Side-chain swaps in a nanobody against an addiction module antitoxin

The target is an addiction module antitoxin from Bacillota: MKMKYRIEYEKSCVKYLKKLDKNTQIRIINAINQLPFGDIKRLQGSTEDYRLRVGQYRVIFSRYEEELLVKIIQISPRGQIYK

The starting nanobody, numbered sequentially along its chain, is: QVQLQESGGGLVQAGGSLRLSCAASGRTSSIFATGWYRQAPGKEREFVATILYWGLEFYADSVKGRFTISRDNAKNTVYLQMNSLKPEDTAVYYCAAKLKSRYGTIGGDPENWDYWGQGTQVTVSS

Here is the predicted structure of the unmutated complex.
């Protein structure tokens, strides 16, 4: 049975998405809507933070299993240094 | 706090067209996204189309090129124009709305939506 997650975006992620061309917005959002499937990797030193790769973009998200919640925290071009 | 009312369903022959309306009332300025879902007998409710408050549109693969979602802000109404209808499109069509929050919500599974209408039946005869 597929677990269904509530997916929430930080407001800054929405602002960033709106700056991208429409086809890129759709591609990134569709990939996010398929979570937890996709090209994901857990971030070192974290129990709930992950990276999803979508073409030349990376999406940082937090996954909360008890709440069935995914929070989209950051969207950035591939190769950008994370803090 | 938001009420949604679908209309425009009915019986139509294959190849025909139908336009559904989703009228919103209440705190409509708080709406982040409006979407359409459908449910055929014995099946799960499935995604059809979504429009975000800045105009971005999403469609299920099965309806791309045949269905168009649009919005009339003056009337607080979202439309689903359905062309080239097939018997497989027969279902109860539901309108859904997602409110703005500290985190915005974009599309996805039915659990991501805050309000639902009561549904309108669309029947496509062969």
């Amino acid at each position: 049975m597929k677990m269904k997650y509530r997916i929430e975006y930080e407001k800054s992620c929405v602002k960033y998405l709106k700056k991208l061309d429409k086809n890129t917005q759709i591609r990134i959002i569709n990939a996010i809507n398929q979570l937890p499937f996709g090209d994901i990797k857990r971030l070192q030193g974290s129990t709930e933070d992950y990276r999803l790769r979508v073409g030349q973009y990376r999406v940082i998200f937090s996954r909360y299993e008890e709440e069935l919640l995914v929070k989209i925290i950051q969207i950035s071009p591939r190769g950008q240094i994370y803090k | 706090q938001v009420q949604l009312q679908e209309s425009g369903g009915g019986l139509v022959q294959a190849g025909g067209s139908l336009r559904l309306s989703c009228a919103a009332s209440g705190r409509t300025s708080s709406i982040f996204a409006t979407g359409w879902y459908r449910q055929a007998p014995g099946k799960e409710r499935e995604f059809v189309a979504t429009i975000l408050y800045w105009g971005l549109e999403f469609y299920a693969d099965s309806v791309k090129g045949r269905f168009t979602i649009s919005r009339d802000n003056a009337k607080n109404t979202v439309y689903l124009q359905m062309n080239s209808l097939k018997p497989e499109d027969t279902a109860v069509y539901y309108c859904a709305a997602k409110l703005k929050s500290r985190y915005g919500t974009i599309g996805g599974d039915p659990e991501n939506w805050d309000y639902w209408g009561q549904g309108t039946q669309v029947t496509v005869s062969s």

All structures, and the effect of every swap, are inferred from computer predictions of the interface rather than measured.

The first variant changes binder Asp109 to Gly and Asn112 to Phe, both in the CDR3 loop. The model suggests that this leaves affinity about where it was. Gly109 gives up the contact with target Lys4, while Phe112 extends beyond target Arg6 to Lys4 and Tyr5. The pose shifts, and the losses include a backbone hydrogen bond between binder Gly104 and target Tyr9. Gains and losses may cancel, and the starting design remains the incumbent, the best so far.

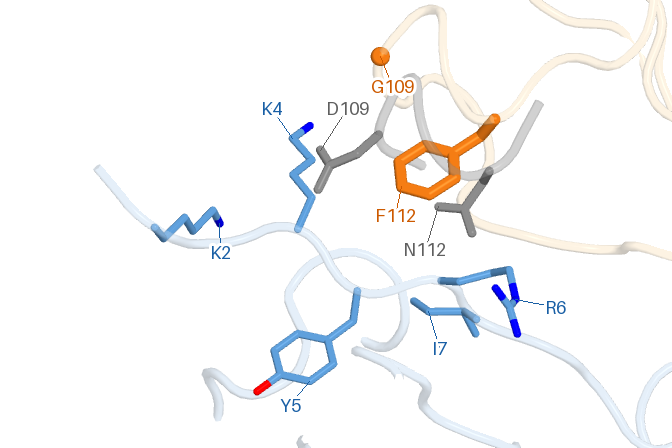
Asn112 to Phe and Asp109 to Gly, with old side chains in gray, new ones in orange, and target residues including Lys4, Tyr5 and Arg6 in blue. Dashes in these pictures mark polar contacts in a single prediction; the text goes by what most predictions agree on, which may be fewer bonds.

Our model suggests that swapping binder Trp54 to Glu in CDR2, together with Asp109 to Tyr, severely hinders recognition of the target. In the incumbent, Trp54 lies against target Val14 and Lys18 and hydrogen-bonds to Gln25, while Asp109 meets target Lys4. The variant cannot be placed reliably. Losing the large aromatic ring is a plausible cause, but either swap could contribute.

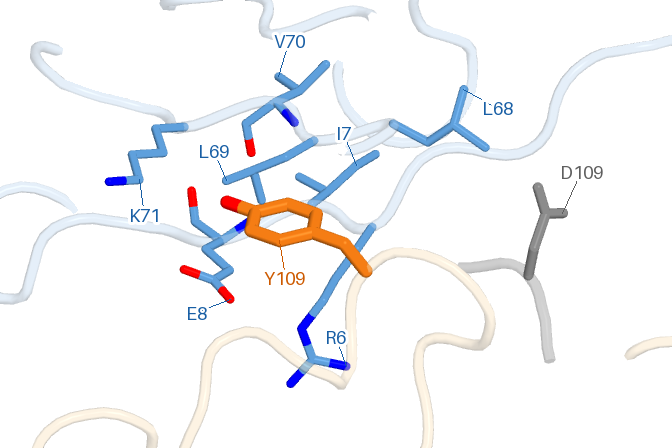
Asp109 to Tyr, overlaid on the incumbent's pose near target Arg6, Ile7 and Glu8.

For the variant with Glu111 to Tyr in CDR3, binding probably persists about unchanged. Glu111 only grazes target Arg6, whereas the tyrosine rests against target Lys4. The binder also shifts, separating its Phe32 from target Val14 and its Tyr103 from target Glu8 and Tyr9, which may offset the new contact.

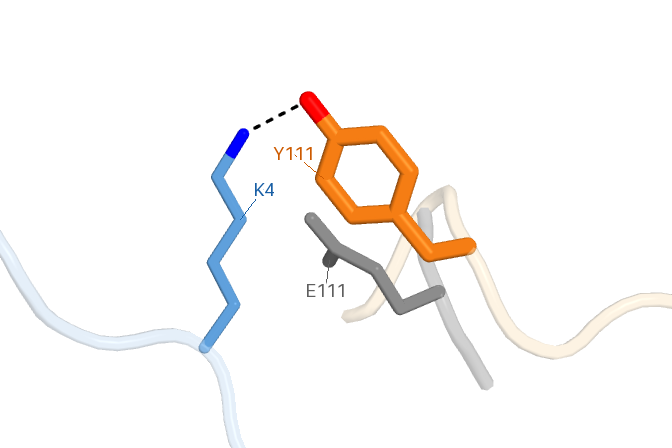
Glu111 to Tyr beside target Lys4.

Binder Trp54 to Thr, on its own, is predicted to be strongly affinity-reducing. No dependable pose emerges. Threonine can form hydrogen bonds, but it is probably too short to cover target Val14 and Lys18 and reach Gln25 as tryptophan's indole ring does.

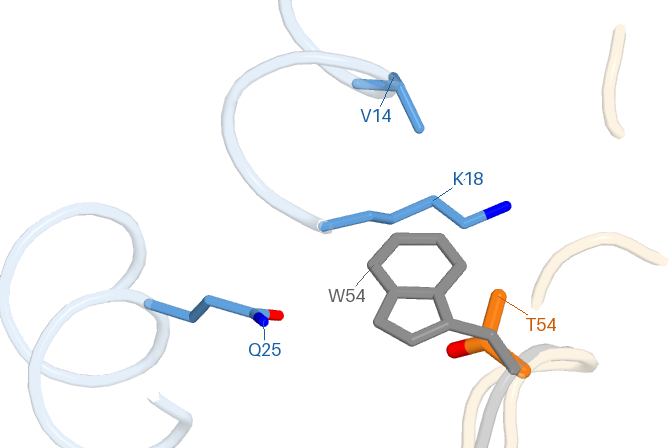
Trp54 to Thr, overlaid on the incumbent's pose with target Val14, Lys18 and Gln25.

The next variant pairs Leu56 to His in CDR2 with Gly104 to Phe in CDR3. The model suggests that affinity ends up far lower than before. Binder Leu56 normally nestles against target Lys22, Gln25 and Ile26, and Gly104 bonds to the backbone of target Tyr9. A polar ring may suit the leucine's site poorly, but the variant's placement is uncertain and the two effects cannot be separated.

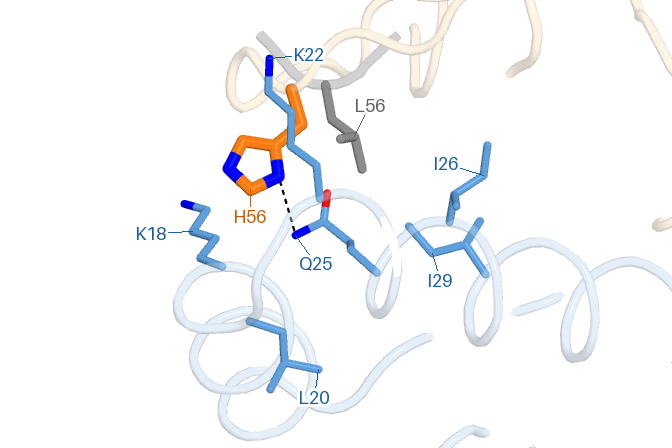
Leu56 to His among target residues including Lys22, Gln25 and Ile26.

Our model suggests that binder Leu56 to Met alone greatly hinders recognition. Methionine is hydrophobic too, yet the complex has no trustworthy pose. The helical surface at target Lys22, Gln25 and Ile26 may need leucine's compact, branched shape, which a longer and more flexible chain does not reproduce.

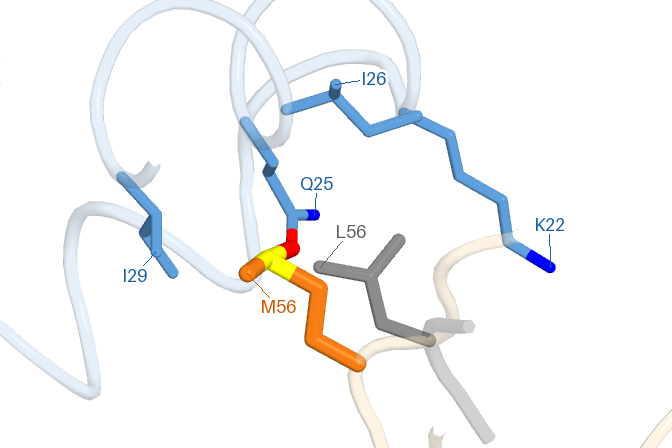
Leu56 to Met with target Lys22, Gln25, Ile26 and Ile29.

With Gly108 to Ala in CDR3, binding probably stays much the same. Neither residue makes a lasting contact with the target, so the added methyl group appears to have little to gain or disturb. The starting design is still the incumbent.

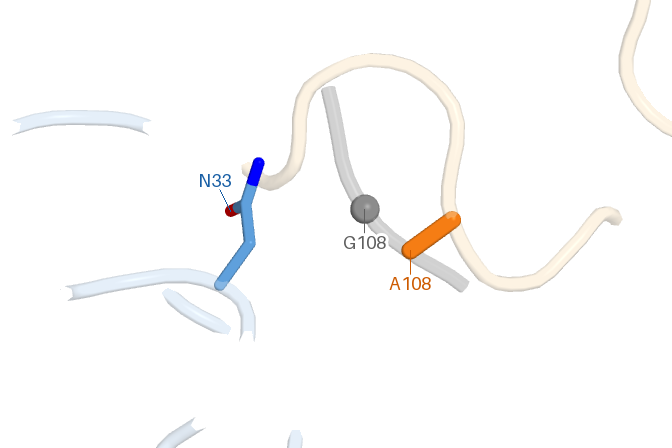
Gly108 to Ala, shown with target Asn33.

Phe58 to Leu in CDR2 is predicted to be affinity-enhancing. Both side chains sit against target Ile26 and Ile29, so the contacts alone do not explain the gain. One possibility is that a smaller aliphatic group fits these branched helix residues more comfortably than a flat ring. Leu58 is carried forward in the new incumbent.

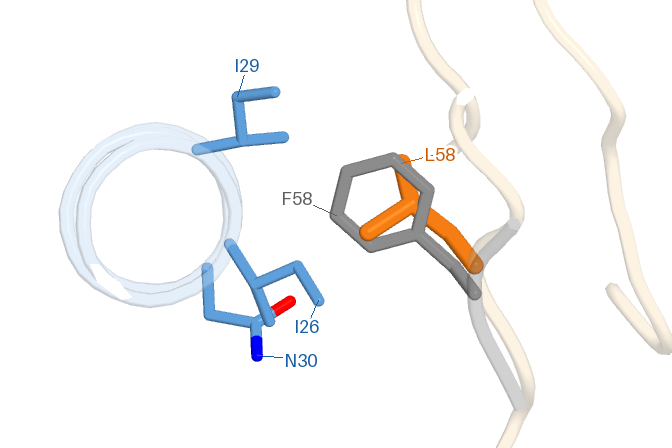
Phe58 to Leu with target Ile26, Ile29 and Asn30.

The model suggests that Tyr103 to Arg with Ile106 to Leu, both in CDR3, leaves affinity lower than the incumbent's. Before the swaps, Tyr103 lies along target Glu8, Tyr9, Glu10 and Lys71, and Ile106 bridges target Tyr9 and Ile29. Afterward the binder adopts a different pose. Arg103 hydrogen-bonds to the target backbone at Tyr5 and Leu35 and touches Ile7 and Asn33, while Leu106 keeps target Ile29 and bonds through its backbone to Asn30. These new bonds apparently do not repay the lost packing around target Tyr9.

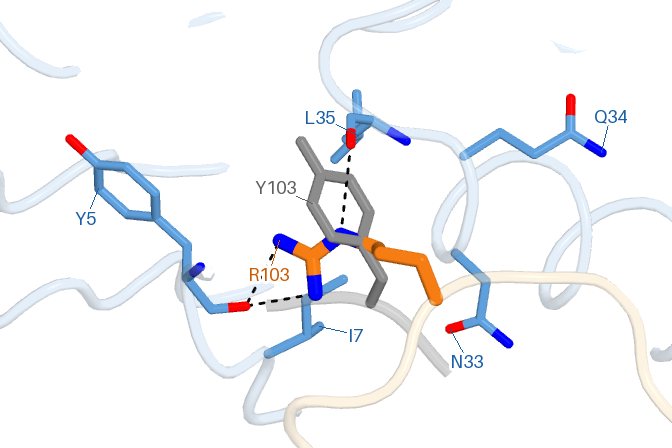
Tyr103 to Arg, with the old binder overlaid on the new pose near target Tyr5, Ile7, Asn33 and Leu35.

Our model suggests that binder Trp54 to Leu sharply hinders recognition. The variant finds no convincing placement. Leucine preserves hydrophobic character, but lacks both the broad face that covers target Val14 and Lys18 and a donor for the bond to Gln25. Taken with the threonine result, this implies that neither polarity nor hydrophobicity alone is enough here.

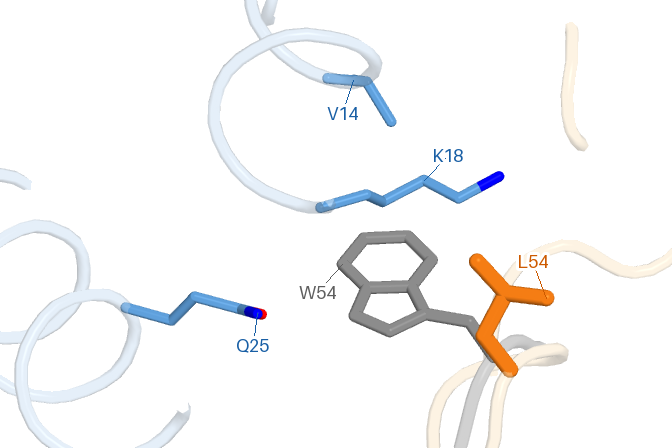
Trp54 to Leu, overlaid on the incumbent's pose with target Val14, Lys18 and Gln25.

For the binder's Leu56 to Asp variant, binding probably deteriorates greatly. Target Lys22 might look like a partner for an acid, but no reliable pose supports that pairing. Aspartate removes the nonpolar surface facing target Ile26, and its charge is likely costly to bury.

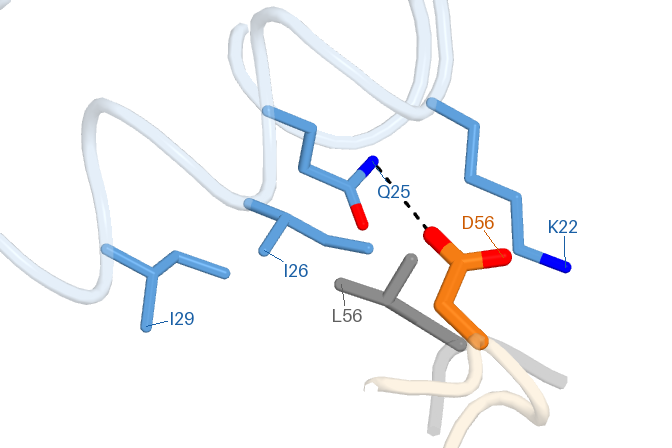
Leu56 to Asp with target Lys22, Gln25, Ile26 and Ile29.

Gly104 to Ile with Asn112 to Asp, both in CDR3, is predicted to be strongly affinity-enhancing. Ile104 keeps the backbone hydrogen bond to target Tyr9 and adds a side chain against Tyr9, Lys11 and Val14. Where Asn112 only brushes target Tyr5, Arg6 and Ile7, Asp112 forms a salt bridge with Arg6. Binder Tyr103 loses target Tyr9, Glu10 and Lys71, but the added packing and charge pairing together seem to outweigh that. Both swaps join Leu58 in the new incumbent.

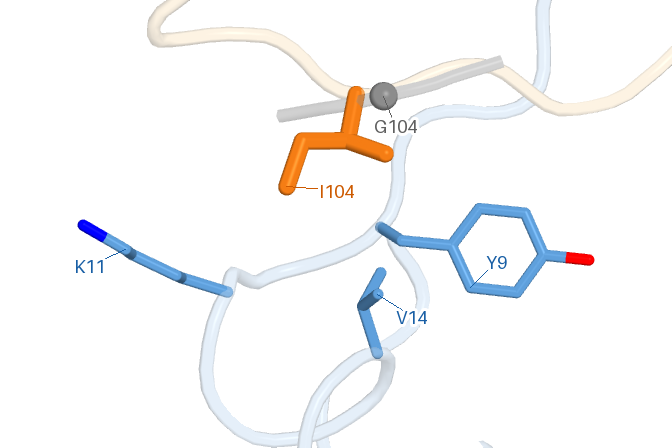
Gly104 to Ile with target Tyr9, Lys11 and Val14.

The model suggests that binder Ile106 to Met with Asp112 to Gly leaves affinity lower than before. Met106 retains target Tyr9 and Ile29 and also reaches Val14 and Leu17, while binder Phe32 and Tyr103 pick up target Val14 and Lys71, respectively. However, Gly112 cannot form the salt bridge to target Arg6, and binder Ile104 loses target Lys11. The missing charge pair may matter more than the wider packing, though neither swap is tested alone.

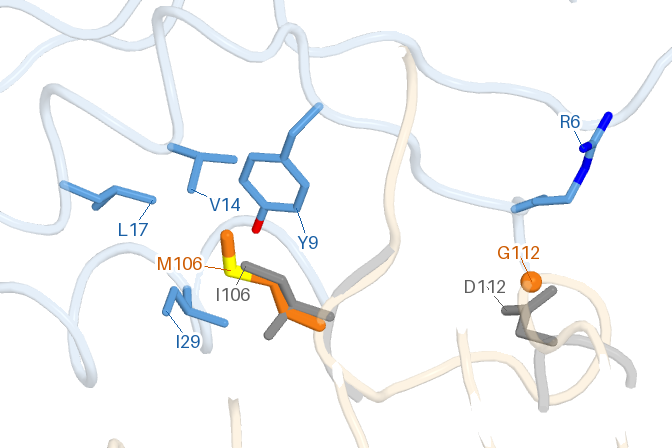
Ile106 to Met and Asp112 to Gly with target Arg6, Tyr9, Val14, Leu17 and Ile29.

Our model suggests that binder Ile104 to Phe hinders recognition. The backbone bond to target Tyr9 and the contact with Val14 survive, but packing against Tyr9 and Lys11 disappears. So does the salt bridge between binder Asp112 and target Arg6, which hints that a bulky ring here disturbs other parts of the loop.

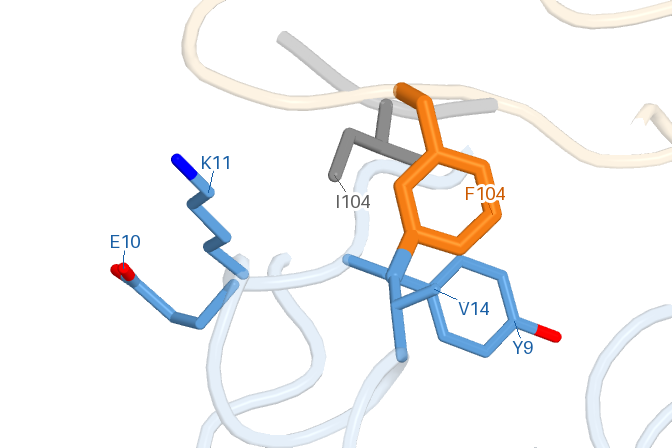
Ile104 to Phe with target Tyr9, Glu10, Lys11 and Val14.

With binder Trp54 to Thr and Asp109 to Trp, binding probably deteriorates severely. The swaps replace the residues that meet target Val14, Lys18 and Gln25 on the helices and Lys4 in a loop, and the model cannot settle on a pose. Thr54 alone has the same effect in the starting design, so it is the likelier cause, and the effect of Trp109 remains unknown.

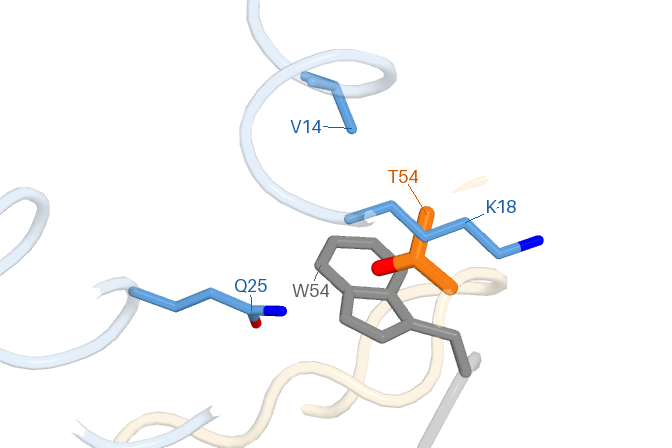
Trp54 to Thr with target Val14, Lys18 and Gln25.

Glu57 to Val in CDR2, combined with Ile104 to Leu in CDR3, is predicted to be affinity-reducing. Position 57 only skims target Ile26 either way. Leu104 keeps the backbone bond and touches target Lys11 and Val14, but no longer packs against Tyr9, while binder Ile106 gains a backbone hydrogen bond to target Asn33. Since Phe104 also loses the Tyr9 packing, isoleucine's branch close to the backbone may matter, although Val57 could share responsibility.

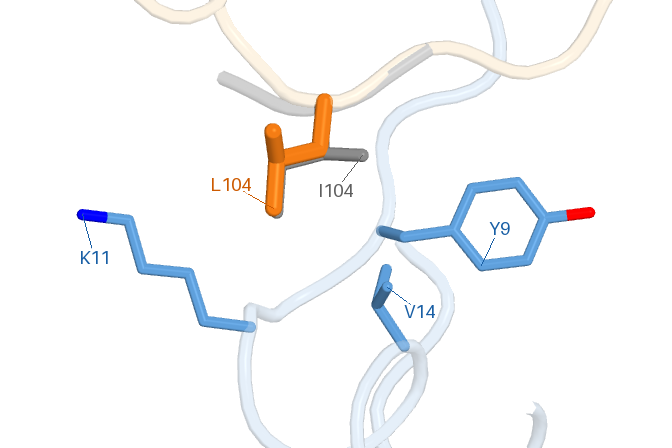
Ile104 to Leu with target Tyr9, Lys11 and Val14.

The model suggests that binder Leu58 to Trp with Ile104 to Phe leaves affinity far lower than before. In the incumbent, Leu58 rests on target Ile26 and Ile104 on target Tyr9, Lys11 and Val14, but the variant has no credible pose. Phe104 alone does less harm, so Trp58 seems to add to the damage, perhaps by crowding a site that already favors leucine over phenylalanine.

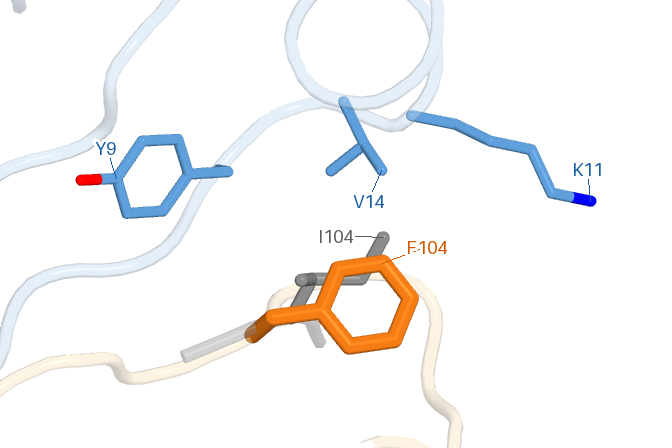
Ile104 to Phe with target Tyr9, Lys11 and Val14.

The best design overall carries Phe58 to Leu, Gly104 to Ile and Asn112 to Asp. It is predicted to bind far better than the start, with moderate confidence in the modelled interface. Its sequence is: QVQLQESGGGLVQAGGSLRLSCAASGRTSSIFATGWYRQAPGKEREFVATILYWGLELYADSVKGRFTISRDNAKNTVYLQMNSLKPEDTAVYYCAAKLKSRYITIGGDPEDWDYWGQGTQVTVSS

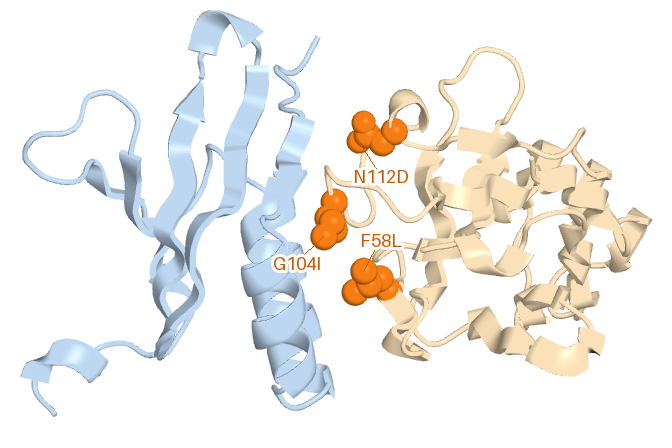
The whole final complex, with the target in pale blue, the binder in pale orange and the side chains that differ from the start as orange spheres.

The predictions favor a binder that covers the target's helical surface with closely fitted CDR2 side chains. Position 54 calls for tryptophan, which spans target Val14 and Lys18 and bonds to Gln25, while neighboring Tyr53 hydrogen-bonds to target Lys18. Positions 56 and 58 do best with leucine, the former against target Lys22, Gln25 and Ile26 and the latter against Ile26.

In CDR3, they favor a backbone hydrogen bond from position 104 to the target strand at Tyr9, with isoleucine there packing against target Tyr9, Lys11 and Val14, alongside an aspartate at 112 facing target Arg6. Binder Ile106 links target Tyr9 and Ile29, binder Tyr103 and Thr105 rest on target Glu8, and binder Asp109 meets target Lys4. Positions 108 and 111 tolerate the swaps tried without clear benefit.

The predictions argue against smaller residues at binder position 54, methionine or aspartate at 56, bulky rings at 58 or 104, and changes that give up the salt bridge to target Arg6. On this target, side-chain shape appears to matter even among hydrophobic residues, and additional contacts do not by themselves mean better predicted binding.